# Side-chain swaps in a nanobody against an EthD domain

The target is an EthD domain-containing protein from Aspergillus, possibly a single domain of it.

Target sequence: MPKDLTFNVHYTDEFSHNFYGDGKKLAGNMREIYHDQNIEFPDDFDSTMTVPPVHFMQVSASDDVDVEKLKAVHVPAGLDVEIHEWHM

Starting nanobody, numbered sequentially rather than by an antibody scheme: QVQLVETGGGLVQAGGSLRLSCAASGNTSRILVTGWYRQAPGKQRELVAAITRGGNTGYADSVQGRFTISRDNAKNAVYLQMNSLTPEDTAVYFCNAELIGLGLSEEEAFYWGQGTQVTVSS

The two are predicted to dock like this:
């Protein structure tokens, strides 16, 4: 059974937000960050209408992906990534 | 292992221009972000400009519109074009690379060059 993951991304400041972008730009940067992990990223990030927006992406990963290993991937300064696994 | 070498610093009159280069060598495939920082005497080191591997750029407010960061993938080099220089731009400029991926400590994720002096006379 594939694992269903949600990636939530927070920026530490306005510079980081402008620098990494949102939507398709943020998705591209996330692909680079996790390029050697066995996961398929959508090509766009969603966001809430809140202030500040919450940026999130739904990701389907193979059953053999170790979620704790994903959480240990070094993320560049300016981004804070939370990974949540869904269970039914 | 990444090595960074800055070149292009020097003395220039106010209103002038300089172009800094940061050449990267070694295991450069893991570099996501390359940046220019500067440190003036008695001040803290500050970010000036940064560029991602994908070409996203960012600038400090104090240099926006005057400085341009760019990259040449064939040469593994990042450049900082500095126009309309003022004496407040006088500092040692450092190139920095941030690596990504699994198994990196904070010490292993960041590499710095030795810096190049930029002096802007009035």
């Amino acid at each position: 059974m594939p694992k269903d993951l949600t990636f939530n991304v927070h920026y530490t400041d306005e510079f980081s937000h402008n620098f990494y972008g949102d939507g398709k730009k943020l998705a591209g940067n996330m692909r680079e960050i996790y390029h050697d992990q066995n996961i398929e990223f959508p090509d766009d990030f969603d966001s809430t209408m809140t202030v500040p927006p919450v940026h999130f992406m739904q990701v389907s990963a193979s059953d053999d992906v170790d979620v704790e290993k994903l959480k240990a991937v070094h993320v560049p300064a300016g981004l804070d990534v939370e990974i949540h696994e869904w269970h039914m | 292992q990444v090595q960074l070498v800055e070149t292009g610093g020097g003395l220039v009159q106010a209103g002038g221009s300089l172009r800094l280069s940061c050449a990267a060598s070694g295991n450069t495939s893991r570099i996501l972000v390359t940046g220019w920082y500067r440190q003036a005497p008695g001040k803290q080191r500050e970010l000036v400009a940064a560029i991602t591997r994908g070409g996203n750029t960012g600038y400090a407010d104090s240099v926006q519109g005057r400085f341009t960061i760019s990259r040449d993938n064939a040469k593994n080099a990042v450049y900082l074009q500095m126009n309309s220089l003022t004496p407040e731009d006088t500092a040692v400029y450092f190139c920095n690379a941030e690596l990504i991926g699994l198994g990196l400590s904070e010490e292993e994720a960041f590499y710095w060059g030795q810096g190049t002096q930029v002096t802007v006379s009035s």

All structures here, and the effect of every swap, come from computer predictions rather than measurements.

## Mutant 1: N56D

Problem: The starting nanobody is the first template. What happens when N56 in its CDR2 becomes aspartate?

Solution: N56D performs about the same in silico, so the template stays. N56 hydrogen-bonds to the backbone of target F19, whereas D56 touches target K25 and hydrogen-bonds to N29. Binder T52 also loses target Y20, and binder I100 loses target P76. The gains and losses apparently cancel.

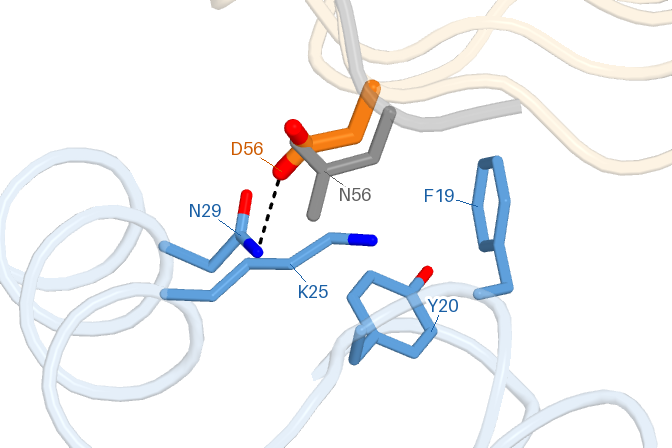
N56D beside target F19, Y20, K25 and N29, with the old side chain gray, the new one orange and target residues blue. Throughout, dashed lines are the polar contacts of just the one model drawn; the text counts only contacts that most of the models share.

## Mutant 2: G101S

Problem: How does CDR3 respond to serine in place of G101?

Solution: G101S is predicted to impair binding and is dropped. G101 makes a backbone-to-backbone hydrogen bond with target H74, but the mutant cannot be placed reliably on the target. The loop may need glycine's flexibility or small size.

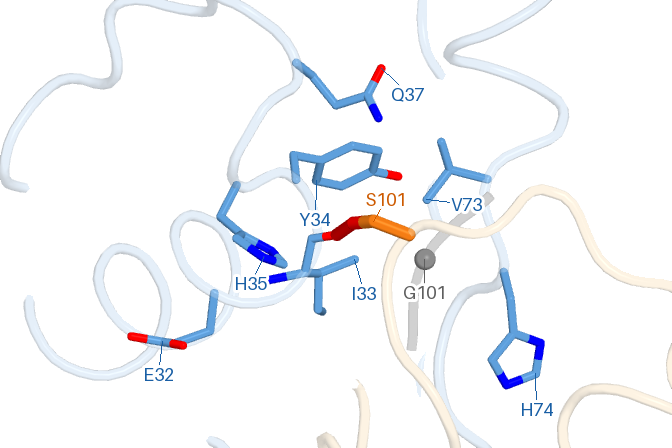
G101S with target E32, I33, Y34, H35, Q37, V73 and H74.

## Mutant 3: A50P

Problem: What does proline do in place of A50 in CDR2?

Solution: A50P is predicted to stabilize the complex and becomes the template. Alanine reaches only target F19, while proline also meets F15. Its nonpolar ring probably fills the space against these helical aromatic residues more fully.

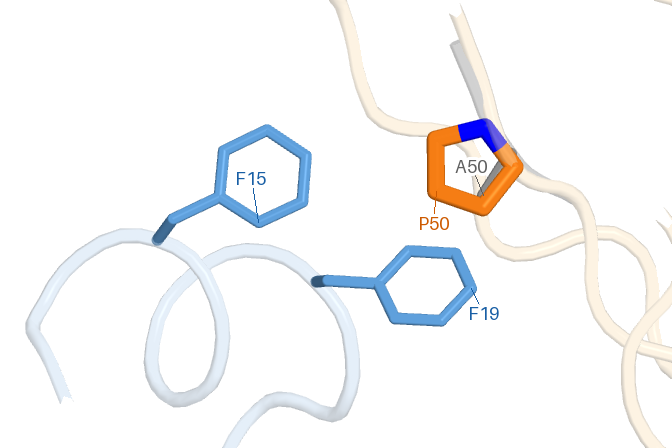
A50P with target F15 and F19.

## Mutant 4: A109S

Problem: Does adding a hydroxyl to A109 in CDR3 matter?

Solution: A109S leaves predicted binding about level and is not kept. Serine retains alanine's contact with target H74 and adds a hydrogen bond to it. That bond may only repay the cost of taking the hydroxyl out of water.

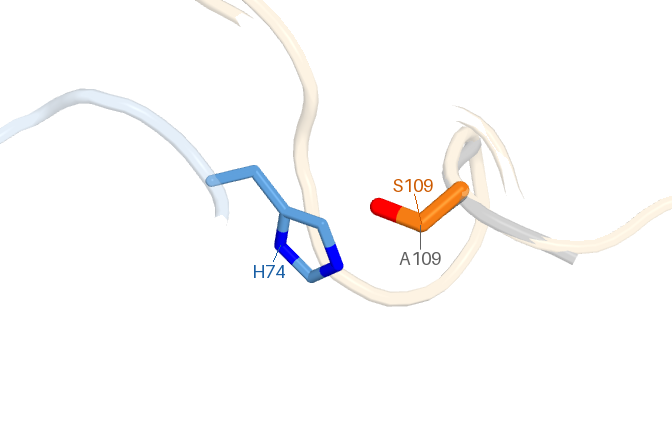
A109S with target H74.

## Mutant 5: E98D and A109S

Problem: What if A109S comes with a shorter acid at CDR3 position 98?

Solution: The pair matches the template in silico and is set aside. D98 keeps glutamate's contact with target P76 and its hydrogen bond to the A77 backbone, but no longer bonds to H74 or rests against A77. S109 hydrogen-bonds to target H74, perhaps compensating, while binder L104 loses touch with that histidine.

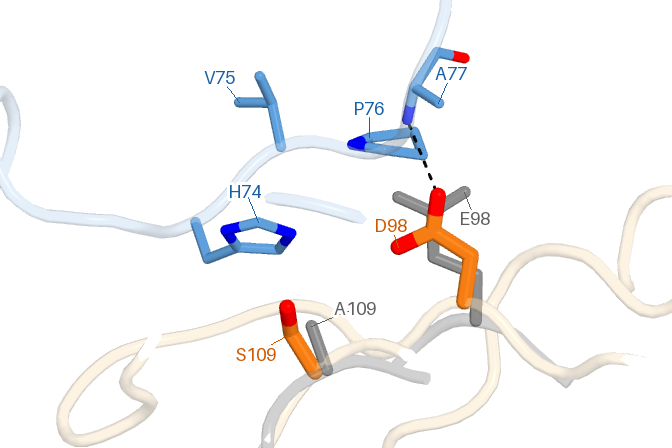
E98D and A109S with target H74, V75, P76 and A77.

## Mutant 6: N56I

Problem: How does isoleucine fare at CDR2 position 56?

Solution: N56I is predicted to bind far more weakly and is discarded. The template's asparagine touches target F19 and hydrogen-bonds to its backbone, while the mutant has no dependable docked position. Since aspartate is tolerated, the site may need a small polar side chain.

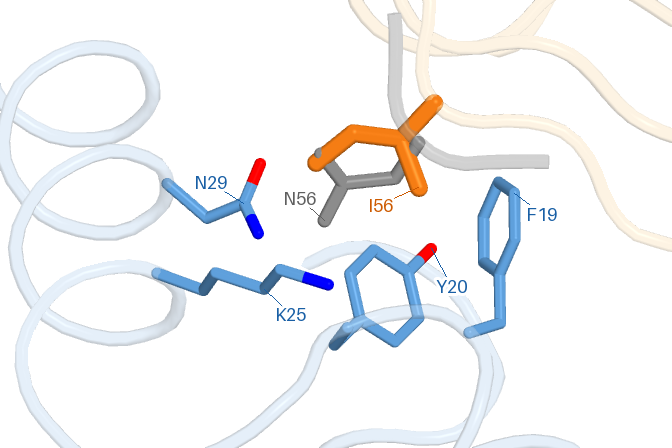
N56I with target F19, Y20, K25 and N29.

## Mutant 7: L32M

Problem: What follows from exchanging L32 in CDR1 for methionine?

Solution: L32M outperforms the template in silico and replaces it. Methionine keeps leucine's contacts with target E32, I33 and P76 and also reaches N29. Binder V33 gains target P76 as well. A longer, unbranched chain plausibly follows this helix surface more closely.

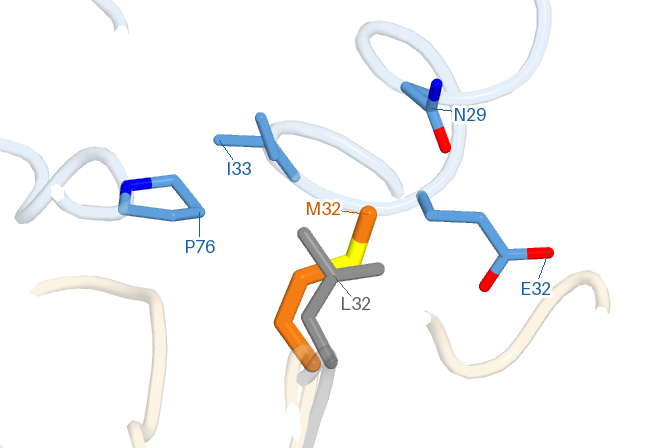
Binder swap L32M with target N29, E32, I33 and P76.

## Mutant 8: N56F and Y59W

Problem: What is the effect of placing phenylalanine and tryptophan in CDR2 together?

Solution: The swaps are predicted to destabilize the complex, and neither is kept. F56 lies against target K25 and N29 but loses asparagine's contact and hydrogen bond with F19. Position 59 only grazes target F15 either way. Binder R53 adds packing against target E32, while binder T52 loses target Y20. Losing the polar group at 56 would fit the N56I result, though the swaps cannot be separated.

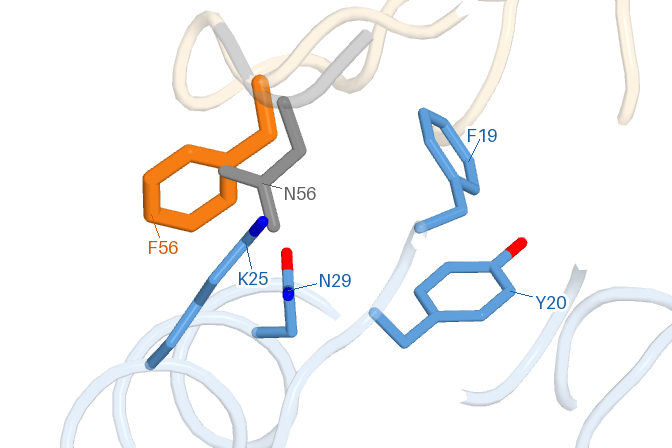
N56F with target F19, Y20, K25 and N29.

## Mutant 9: N56D

Problem: How does N56D behave in a template carrying P50 and M32?

Solution: Predicted binding is again about unchanged, and N56 stays. Aspartate gives up target F19, keeps K25 and hydrogen-bonds to N29. Having a polar partner seems to matter more than which one it is.

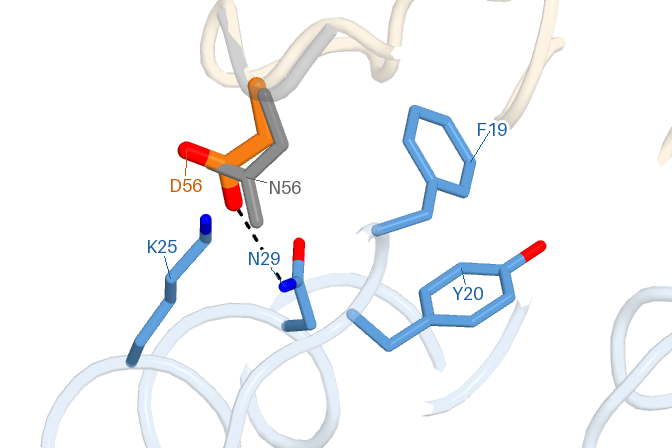
N56D with target F19, Y20, K25 and N29.

## Mutant 10: E98S and I100S

Problem: What happens when CDR3 positions 98 and 100 both become serine?

Solution: This mutant underperforms in silico and is dropped. E98 hydrogen-bonds to target H74 and the A77 backbone and lies against P76 and A77, whereas S98 holds no lasting contact. S100 still meets target I33 and P76, but offers them less nonpolar surface than isoleucine. Either swap, or both, could be responsible.

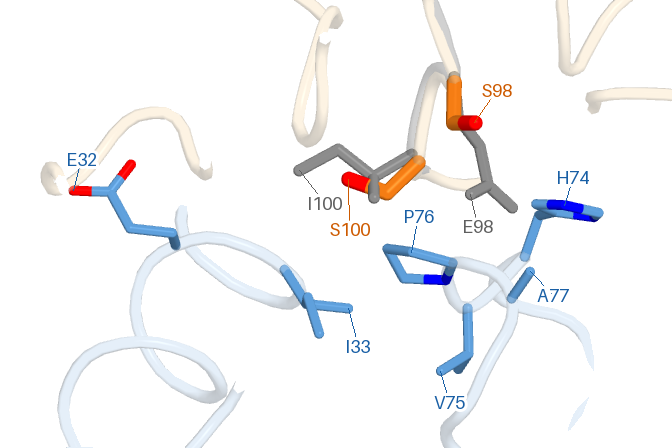
E98S and I100S with target E32, I33, H74, V75, P76 and A77.

## Mutant 11: G101D

Problem: What does aspartate do at CDR3 position 101?

Solution: G101D is predicted to bind more weakly, so glycine stays. The backbone hydrogen bond to target H74 survives. Binder R30 gains a salt bridge to target D36 and binder G103 a backbone bond to target A72, while binder V33 loses target P76. These contacts do not explain the decline, but together with G101S it suggests that a side chain strains the loop.

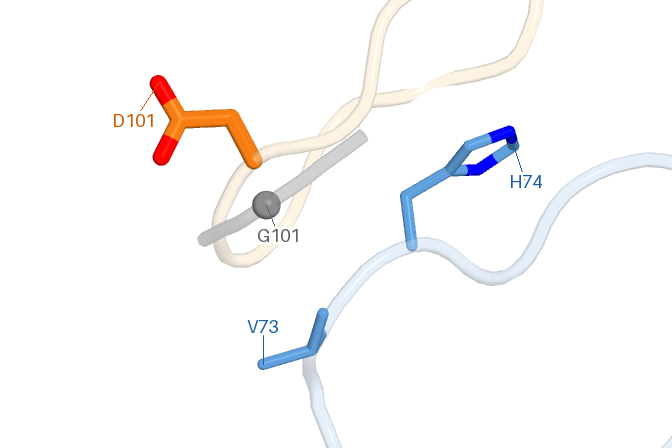
G101D with target V73 and H74.

## Mutant 12: I100V and A109W

Problem: How does CDR3 take a smaller residue at 100 and a larger one at 109?

Solution: The pair is predicted to improve binding and becomes the template. V100 keeps isoleucine's contacts with target I33 and P76 and adds V75. W109 meets target H74, as alanine does, but with a broad ring. Binder V33 loses target P76, and binder L104 loses target H74. A closer fit around this target loop is plausible, though neither swap can be credited alone.

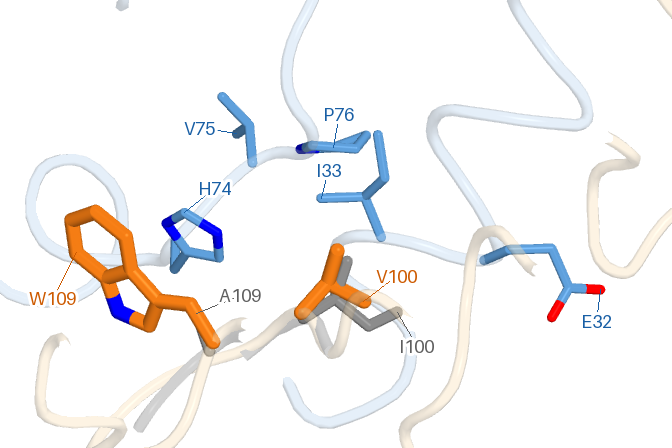
I100V and A109W with target E32, I33, H74, V75 and P76.

## Mutant 13: Y59D

Problem: What changes when Y59 in CDR2 becomes aspartate?

Solution: Y59D makes little difference in silico and is not adopted. Both residues merely brush target F15, which probably explains why such different chemistry is tolerated.

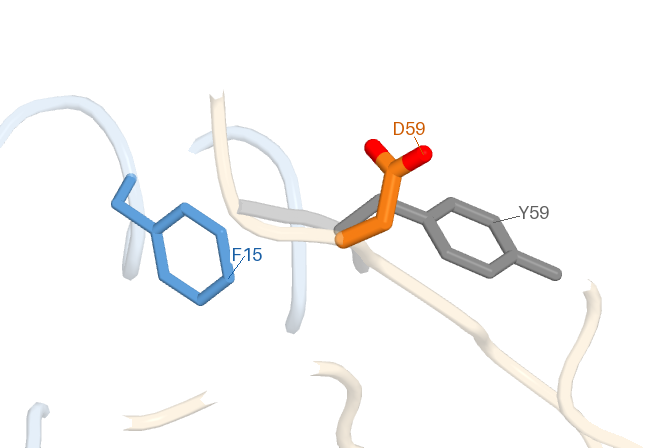
Y59D with target F15.

## Mutant 14: E107D

Problem: Does shortening E107 in CDR3 have an effect?

Solution: Predicted binding holds steady with E107D, and so does the template. Neither acid consistently reaches the target, and the charge is conserved.

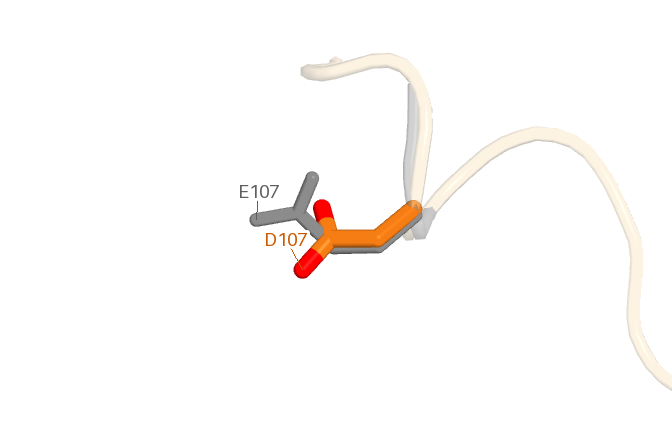
E107D, with no target residue near enough to draw.

## Mutant 15: E106S

Problem: What about removing the charge of E106 in CDR3?

Solution: E106S performs on a par with the template in silico and is left out. Neither side chain stays in contact with the target, so this charge appears dispensable.

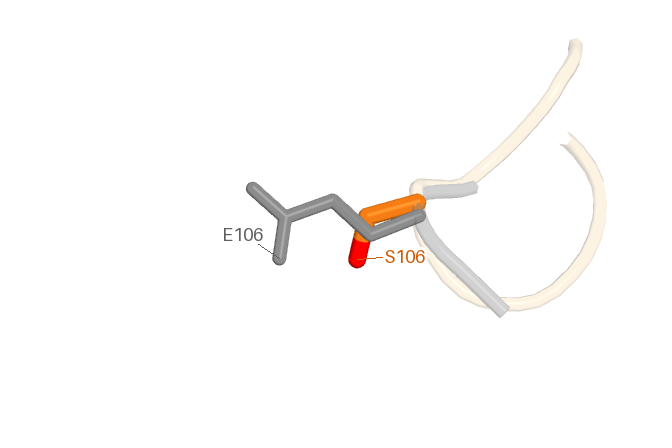
E106S, with no target residue within drawing range.

## Mutant 16: M32Y

Problem: How does tyrosine compare with methionine at CDR1 position 32?

Solution: M32Y is predicted to impair binding, so methionine remains. In this template M32 touches target N29, E32 and I33. Tyrosine keeps these, adds Y20 and P76, and hydrogen-bonds to N29. However, binder V33 loses target Y20 and binder V100 loses target V75. The rigid ring may gain its contacts by displacing its neighbors.

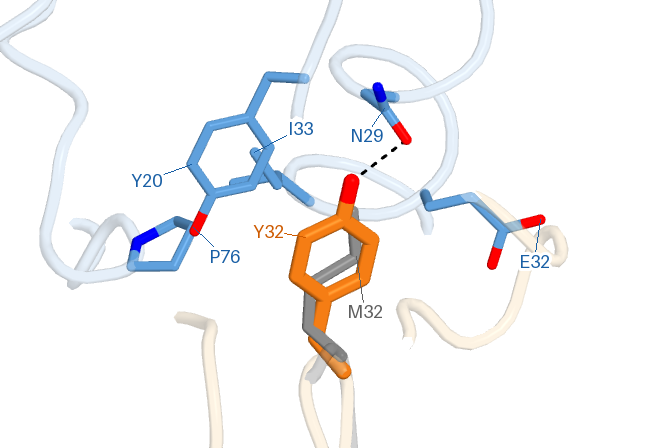
Binder swap M32Y with target Y20, N29, E32, I33 and P76.

## Mutant 17: G103R and L104V

Problem: What do arginine at 103 and valine at 104 do to CDR3?

Solution: Together they are predicted to leave the complex about as stable, and they are not kept. Neither position engages the target consistently before or after, which likely leaves room for variation.

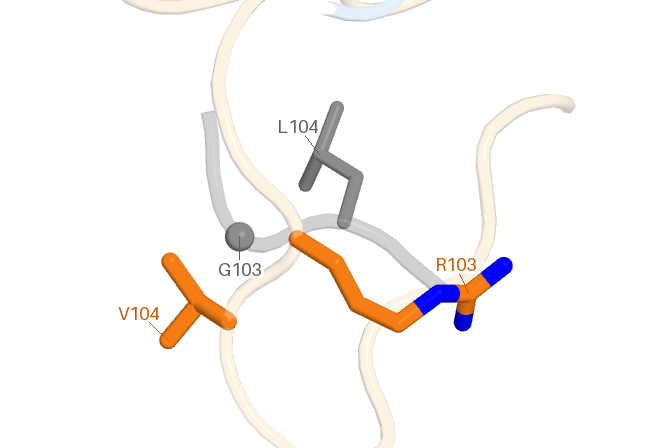
G103R and L104V, with the old binder laid onto the new pose and no target residue close enough to draw.

## What the target wants from a binder

The best design carries L32M, A50P, I100V and A109W. It far outperforms the start in silico, although its modelled interface is only moderately certain.

Final nanobody: QVQLVETGGGLVQAGGSLRLSCAASGNTSRIMVTGWYRQAPGKQRELVAPITRGGNTGYADSVQGRFTISRDNAKNAVYLQMNSLTPEDTAVYFCNAELVGLGLSEEEWFYWGQGTQVTVSS

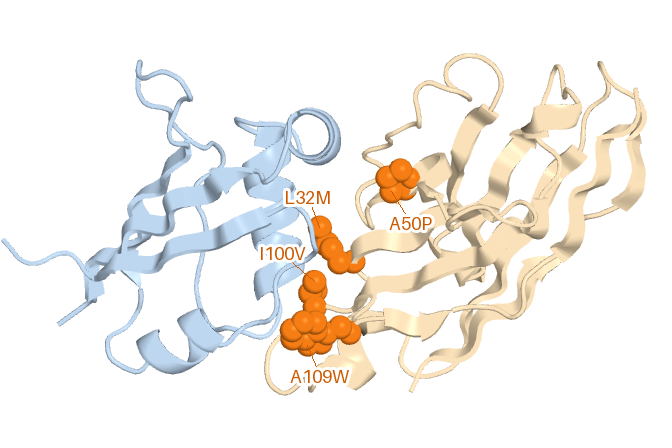
The final complex, with the target pale blue, the binder pale orange and side chains that differ from the start as orange spheres.

On the target's helices, the predictions favor compact or flexible nonpolar side chains. Binder V33, L47, P50 and T52 cover the aromatic patch of target F15, F19 and Y20. Binder M32 fits against target N29, E32 and I33, and binder R53 forms a salt bridge with target E32. Binder position 56 does best with asparagine or aspartate, either of which can hydrogen-bond to target N29.

Along the target loop from V73 to A77, the predictions favor an acid at binder position 98, glycine at 101, and V100 paired with W109. These supply hydrogen bonds to target H74 and A77 and cover H74, V75 and P76. Binder L102, never varied, rests against target K69, A72 and V73.

The predictions argue against serine or aspartate at binder position 101, nonpolar residues at 56, tyrosine at 32, and serines at both 98 and 100. Swaps at the edge of the interface or away from it, such as Y59D, E106S and E107D, change little, and extra contacts alone do not ensure tighter predicted binding.